Student: The target is Complement C1q and tumor necrosis factor-related protein 9, from Acanthomorphata.

Target sequence: MDPGRGDNSGEGSAYAEGVVAFTAKLAQADSYPCHTGVLKFANVSINEGDAYNPETGIFTCPVDGFYHFMVHMSVYGRAQCAICKNGDTVVSLYHTSLPDKCSQVASVSGVVKLAQNDKVWVSTWGPGRNDFFTSPDNESIFVGYRLG

Starting minibinder: HKGGRKKTYLLQISVNIRDEETGKNVLVEGPMRYESDAESPNDLDNDELDRKAEKVAREIIRERRKQ

Co-folded model of the target and the binder:
């Protein structure tokens, strides 16, 4: 019983206690990365629960549960990346444009069960370079949130 | 070469491709089975992948027209 809370917004209180969510965007300086590995979406707009680290590009699960992750990439041609859990591919993206490169959006998403301290990130795969970019009109975004 | 078998990779592909009948690009998505001697997806040959992905995408476009 909470007879003296006086906030009249119990949902807000439980809401604040349970929220794990982030939205992170590729910085324009990182357009067309030439290396393999973890993509660092350094421009963070939402990071409730502080589970996403923009310096590493890694989400660290703070509470057991089911989580949804999505990556939307603005591309000028090729995109080969994957959402990874502890080094294992959860879902992967292969996108190409034929016969010529052009601006497109390519995305992949998935739901994963995580235990505390599991790590999730977006990594490139394959031998070739990717044509990821970000501009004011076309952003590349990594999103994650806890379902329950 | 001791009768080794190629690995089958199941890829989720997305191909933006010019439909030569209409002149417009279409986005084709779906699974693609790809056989390769590569031991991991990181060793796959992009030129070969693109050729196979194009073939799969054009087959899907043709099948859509039949329906």

All structures and effects on binding here come from computed models of the complex, not from measurements.

What does the binder swap N16T do?

Tutor: Predicted affinity is about the same. N16, on the binder's first strand, makes backbone hydrogen bonds with target T96 and L98 and rests against S97 and Q104. Threonine keeps that pairing, hydrogen bonds to target H95 and Q104, and reaches C102, but binder S14 loses its hydrogen bonds to H95. The changes may cancel out, and the starting design remains the parent.

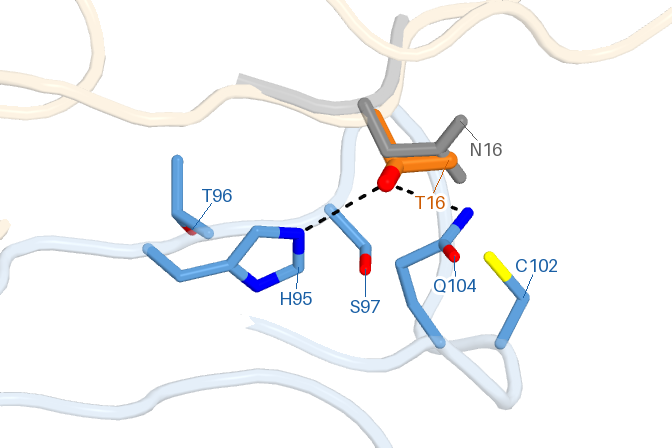
N16T beside target H95, T96, S97, C102 and Q104, with the old side chain gray, the new one orange and target residues blue. Here and below, any dashes link polar atoms that lie close in one sampled model; the text follows the consensus of the predictions, so the two can differ.

Student: What about L49R, in the binder's helix?

Tutor: It is a predicted loss. L49 lies against the ring of target Y94, whereas the arginine variant cannot be placed reliably on the target. A long, charged side chain probably fits this spot less well than compact, nonpolar leucine.

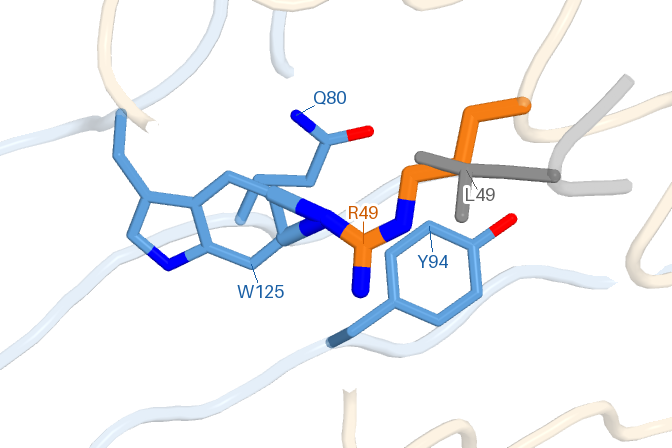
L49R with target Q80, Y94 and W125.

Student: How does the binder fare with V15N/I17F/L44F?

Tutor: Predicted affinity is lower. On the first strand, V15 packs against target T96 and I17 grazes target L98, while L44, in a loop, just reaches target P127. The variant has no dependable binding position. Asparagine is more polar than valine and less suited to a strand, and the phenylalanines add bulk, but no single swap can be blamed.

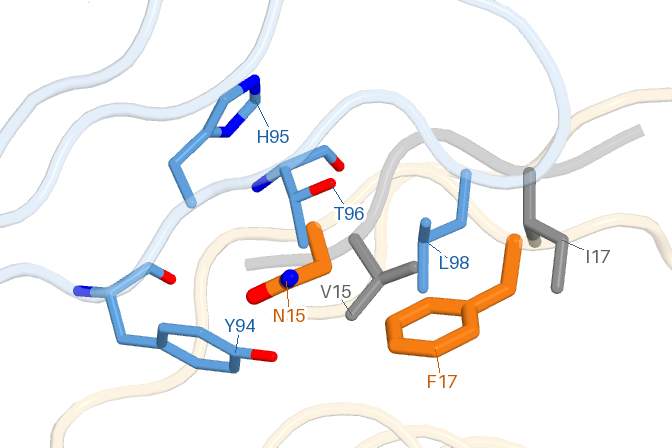
V15N/I17F near target Y94, H95, T96 and L98.

Student: And S14F, on that same strand?

Tutor: That makes a poorer predicted binder. S14 sits in the middle of the strand pairing, its backbone bonded to target Y94 and T96, and it also hydrogen bonds to target H95. With phenylalanine, the modelled complex becomes uncertain. The large ring lacks serine's hydroxyl and may keep the two strands apart.

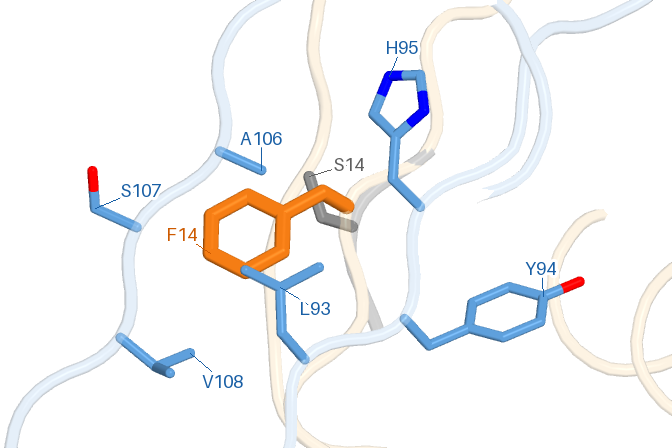
S14F among target L93, Y94, H95, A106, S107 and V108.

Student: What happens with Q12S/I13P/I17T?

Tutor: Together they give a predicted loss. In the parent's first strand, Q12 pairs its backbone with target Y94, I13 leans on that tyrosine, and I17 brushes target L98. No convincing arrangement emerges for the variant. Proline lacks a backbone NH and tends to disrupt strands, so I13P is a plausible cause, though this trial does not isolate it.

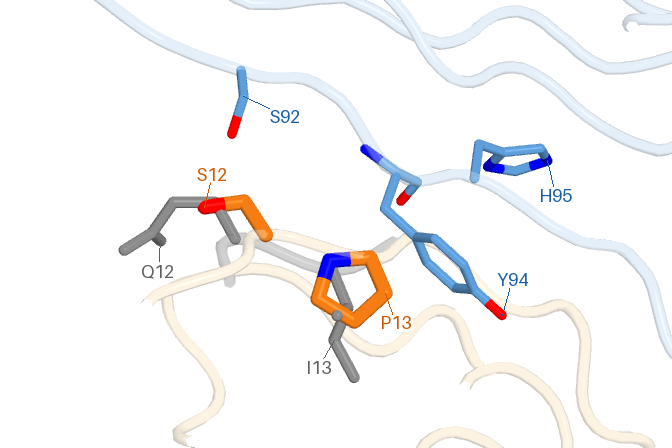
Q12S/I13P laid onto the parent's pose, beside target S92, Y94 and H95.

Student: Back in the helix, what does N46P do?

Tutor: Predicted affinity drops. Binder N46 hydrogen bonds to target Q80 and nestles against R78 and P127. Proline has no side-chain amide to make that bond, and it restricts the backbone. Either could explain why the variant's placement is unreliable.

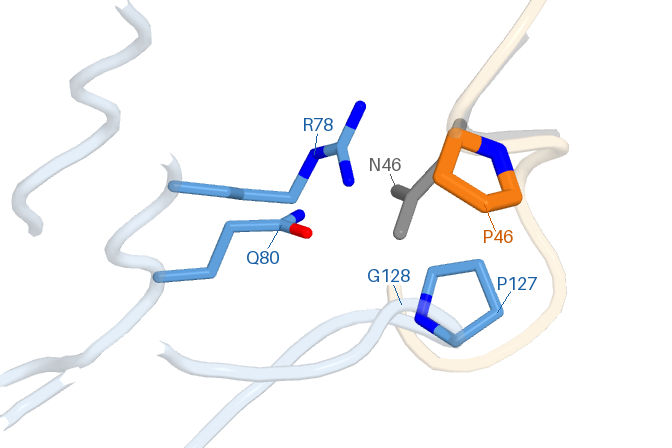
N46P with target R78, Q80, P127 and G128.

Student: How about L49G in the binder?

Tutor: This variant is a poorer predicted binder, with no well-defined position on the target. Glycine removes the side chain that covers target Y94 and also tends to loosen helices. Taken with L49R, it suggests that leucine's nonpolar packing matters here.

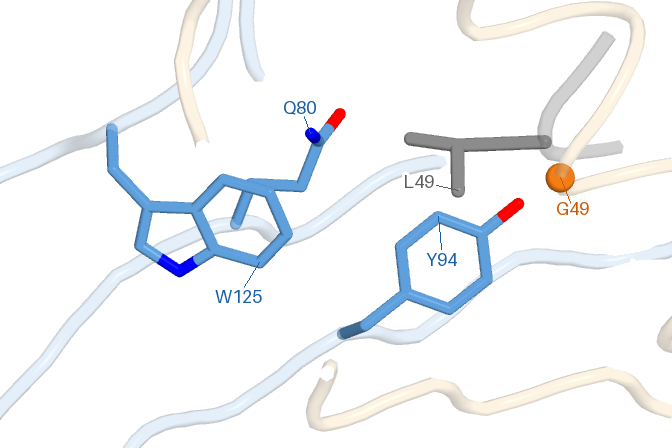
L49G laid onto the parent's pose, near target Q80, Y94 and W125.

Student: And the binder swap N46S?

Tutor: Predicted affinity is lower, and the binding geometry is in doubt. Serine is polar but shorter than asparagine, so it may fail to reach target Q80 or fill the space by R78 and P127. Since proline also loses, the asparagine side chain itself seems useful.

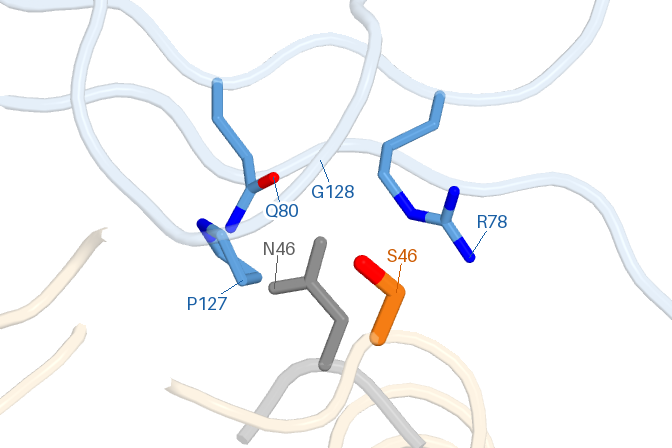
N46S beside target R78, Q80, P127 and G128.

Student: What comes of N42G/L44M/D50N?

Tutor: A predicted loss. The binder's loop residues make only light contact, N42 with target G126 and P127, and L44 with P127. On the helix, D50 forms a salt bridge with target R78 and hydrogen bonds to Y94. The variant yields no trustworthy complex. Removing the charge that pairs with R78 is a likely reason, although the loop swaps may contribute.

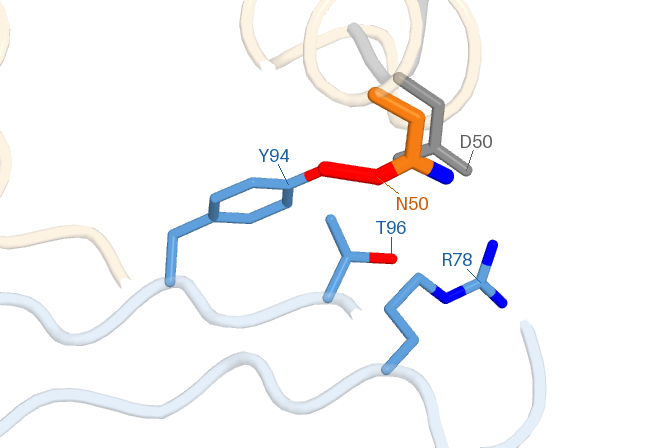
D50N with target R78, Y94 and T96.

Student: What does K52S do in the helix?

Tutor: It brings a predicted gain. Neither lysine nor serine holds a steady contact with the target, so direct contacts do not explain the result. K52S is carried forward in the new parent.

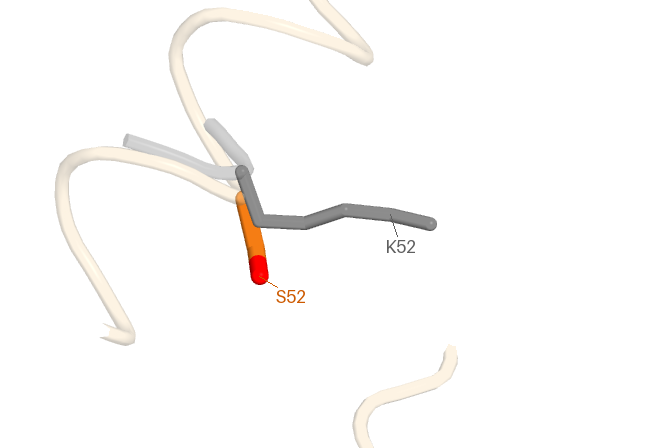
K52S, with no target residue close enough to be drawn.

Student: What about N25L, on the binder's second strand?

Tutor: Predicted affinity is lower than the parent's. Asparagine and leucine both merely skim target L98, so the more hydrophobic side chain finds no real packing there. The contacts leave the loss unexplained.

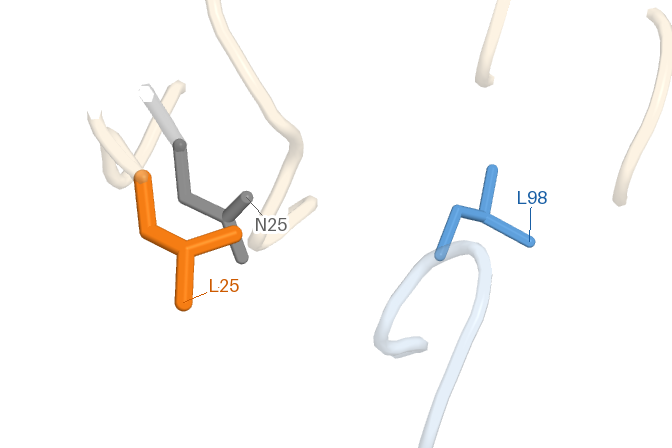
N25L near target L98.

Student: And N42L, in the binder's loop?

Tutor: It is a poorer predicted binder. In this parent, N42 hydrogen bonds to the backbone of target G126, whereas leucine only grazes target H35, G126 and P127. Binder V15 gains packing against target L98, and binder L44 against P127, but binder L49 loses touch with target W125. A polar side chain probably suits the backbone of this target loop better.

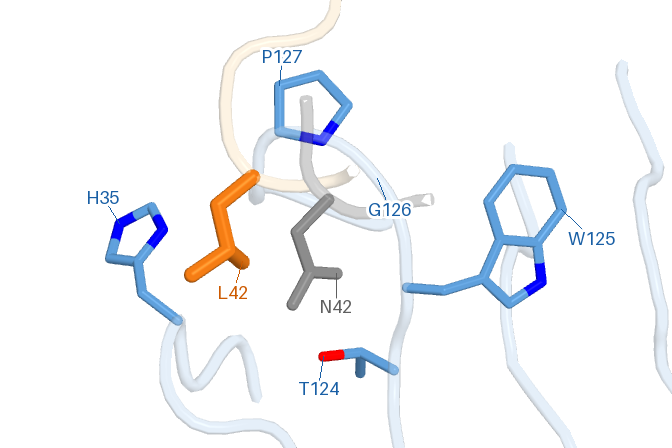
N42L among target H35, T124, W125, G126 and P127.

Student: How does L10P/P41Q/N42D turn out?

Tutor: Predicted affinity is higher. On the first strand, L10 hardly reaches target S92, while P10 makes a backbone hydrogen bond with it, presumably through its carbonyl. In the loop, Q41 keeps the packing that P41 has against target W125 and adds a hydrogen bond to S92. Binder D42 preserves the bond to the backbone of target G126.

Elsewhere, binder L11 settles against target S92, L93 and Y94, while binder S14 loses some contact with H95 and binder N16 comes off Q104. Better anchoring around target S92 may outweigh those losses, but the credit cannot be divided among the swaps. All three enter the parent.

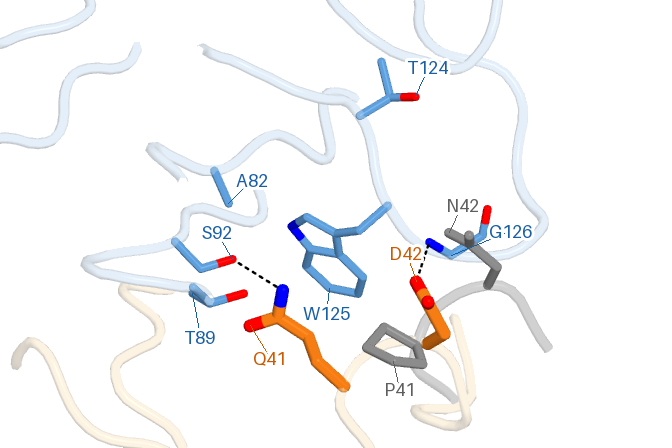
P41Q/N42D with target A82, T89, S92, T124, W125 and G126.

Student: What does the binder swap L49F give?

Tutor: A predicted loss. Phenylalanine still packs against target Y94, but binder P10 loses its bond to target S92, and binder L11 lifts off L93 and Y94. Binder S14 and N16 regain their contacts with target H95 and Q104, respectively. The larger ring may shift how the strand sits. With arginine and glycine also poorer, the position seems to need leucine's size and shape as well as its hydrophobicity.

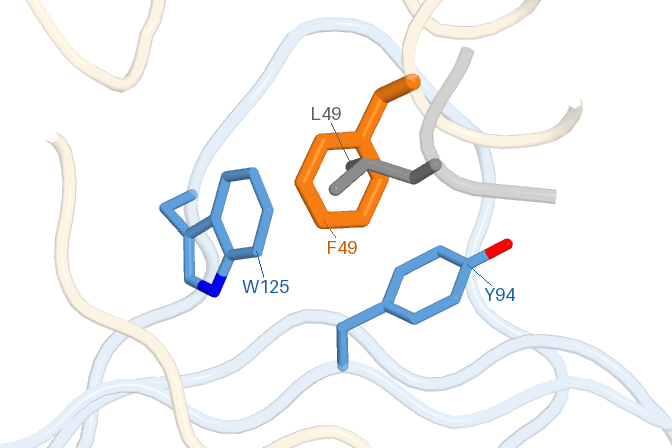
L49F beside target Y94 and W125.

Student: And S14K, on the first strand?

Tutor: Predicted affinity is far lower. The parent's S14 pairs with the backbone of target Y94 and T96 and hydrogen bonds to H95, while the lysine variant finds no credible docking position. As with phenylalanine, the likely trouble is a large side chain where the strands must lie close. Partly burying a charge could add to the cost.

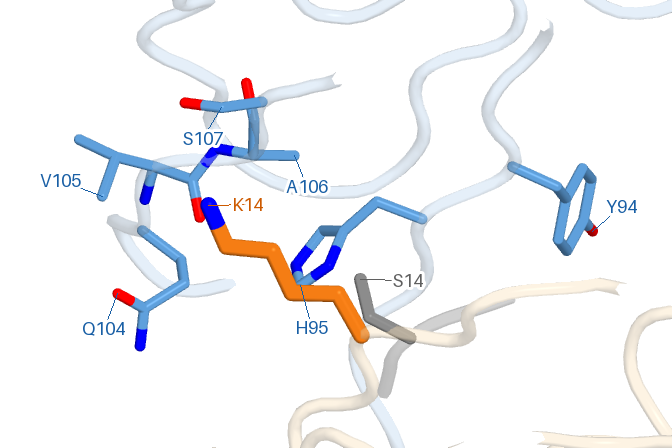
S14K laid onto the parent's pose, near target Y94, H95, Q104, V105, A106 and S107.

Student: What about K6M, in the loop near the binder's N terminus?

Tutor: This is a better predicted binder. Neither residue keeps a steady hold on the target, but contacts shift along the first strand. Binder Q12 now packs against target V108, and binder S14 recovers its packing and a backbone hydrogen bond with H95. Meanwhile, binder P10 loses its bond to target S92, and binder L11 leaves S92 and L93. The effect appears indirect, and its cause is unclear. K6M joins the parent.

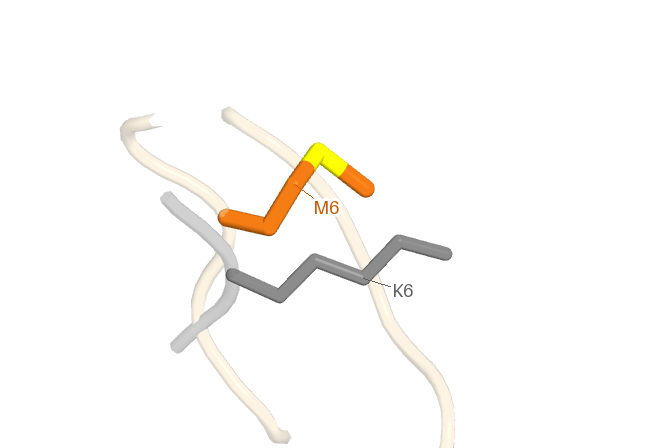
K6M, with the old binder laid onto the new pose and no target residue close enough to be drawn.

Student: How does Y34F, on the second strand, compare?

Tutor: Predicted affinity is essentially unchanged. Neither ring is in steady contact with the target, so the hydroxyl probably matters little to the interface. Binder N16 picks up packing against target C102 with no clear benefit, and the parent keeps its tyrosine.

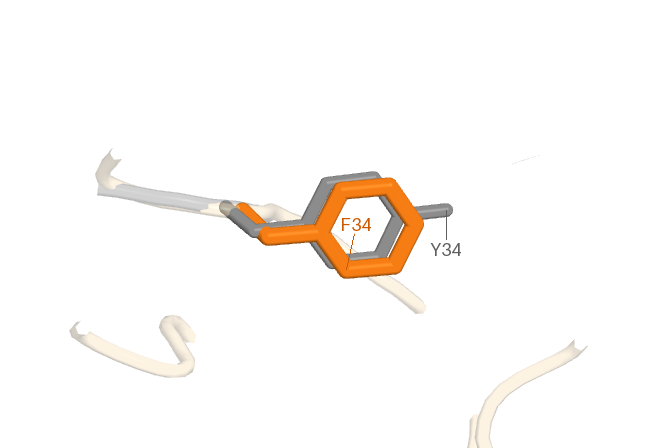
Y34F, with no target residue near enough to be drawn.

Student: Which design comes out best overall?

Tutor: The one carrying K6M/L10P/P41Q/N42D/K52S, which is a far better predicted binder than the start and has a confidently modelled interface.

Its sequence is: HKGGRMKTYPLQISVNIRDEETGKNVLVEGPMRYESDAESQDDLDNDELDRSAEKVAREIIRERRKQ

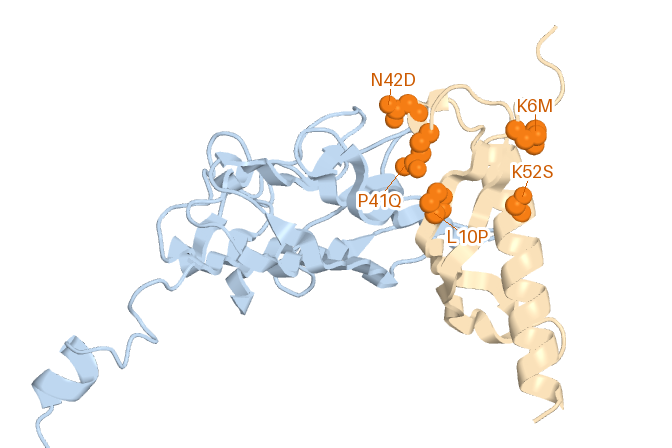
The whole final complex, with the target pale blue, the binder pale orange and side chains that differ from the start as orange spheres.

Student: So what does this target want from a binder?

Tutor: The predictions favor a strand that pairs with the target's S92 to L98 stretch, through the backbones of binder Q12, S14 and N16. Position 14 does best with small, polar serine beside target H95, while position 16 accepts asparagine or threonine. Along that strand, binder L11 packs against target W125, and binder V15 against T96.

On the helix, they favor asparagine at 46 to bond with target Q80, and leucine at 49 to cover target Y94 and W125. Binder D50 supplies a negative charge opposite target R78, though no trial changes it alone, and binder E54 rests against target L98. In the loop, polar Q41 and D42 reach target S92 and the backbone of G126. Replacing the binder's lysines at 6 and 52 also gives predicted gains, without direct contact.

The predictions argue against large side chains at binder position 14, proline or serine at 46, leucine at 25 or 42, and a charged, tiny or aromatic residue at 49. Proline at 13, within the paired strand, and loss of the charge at 50 also look risky, although that evidence comes only from combined swaps.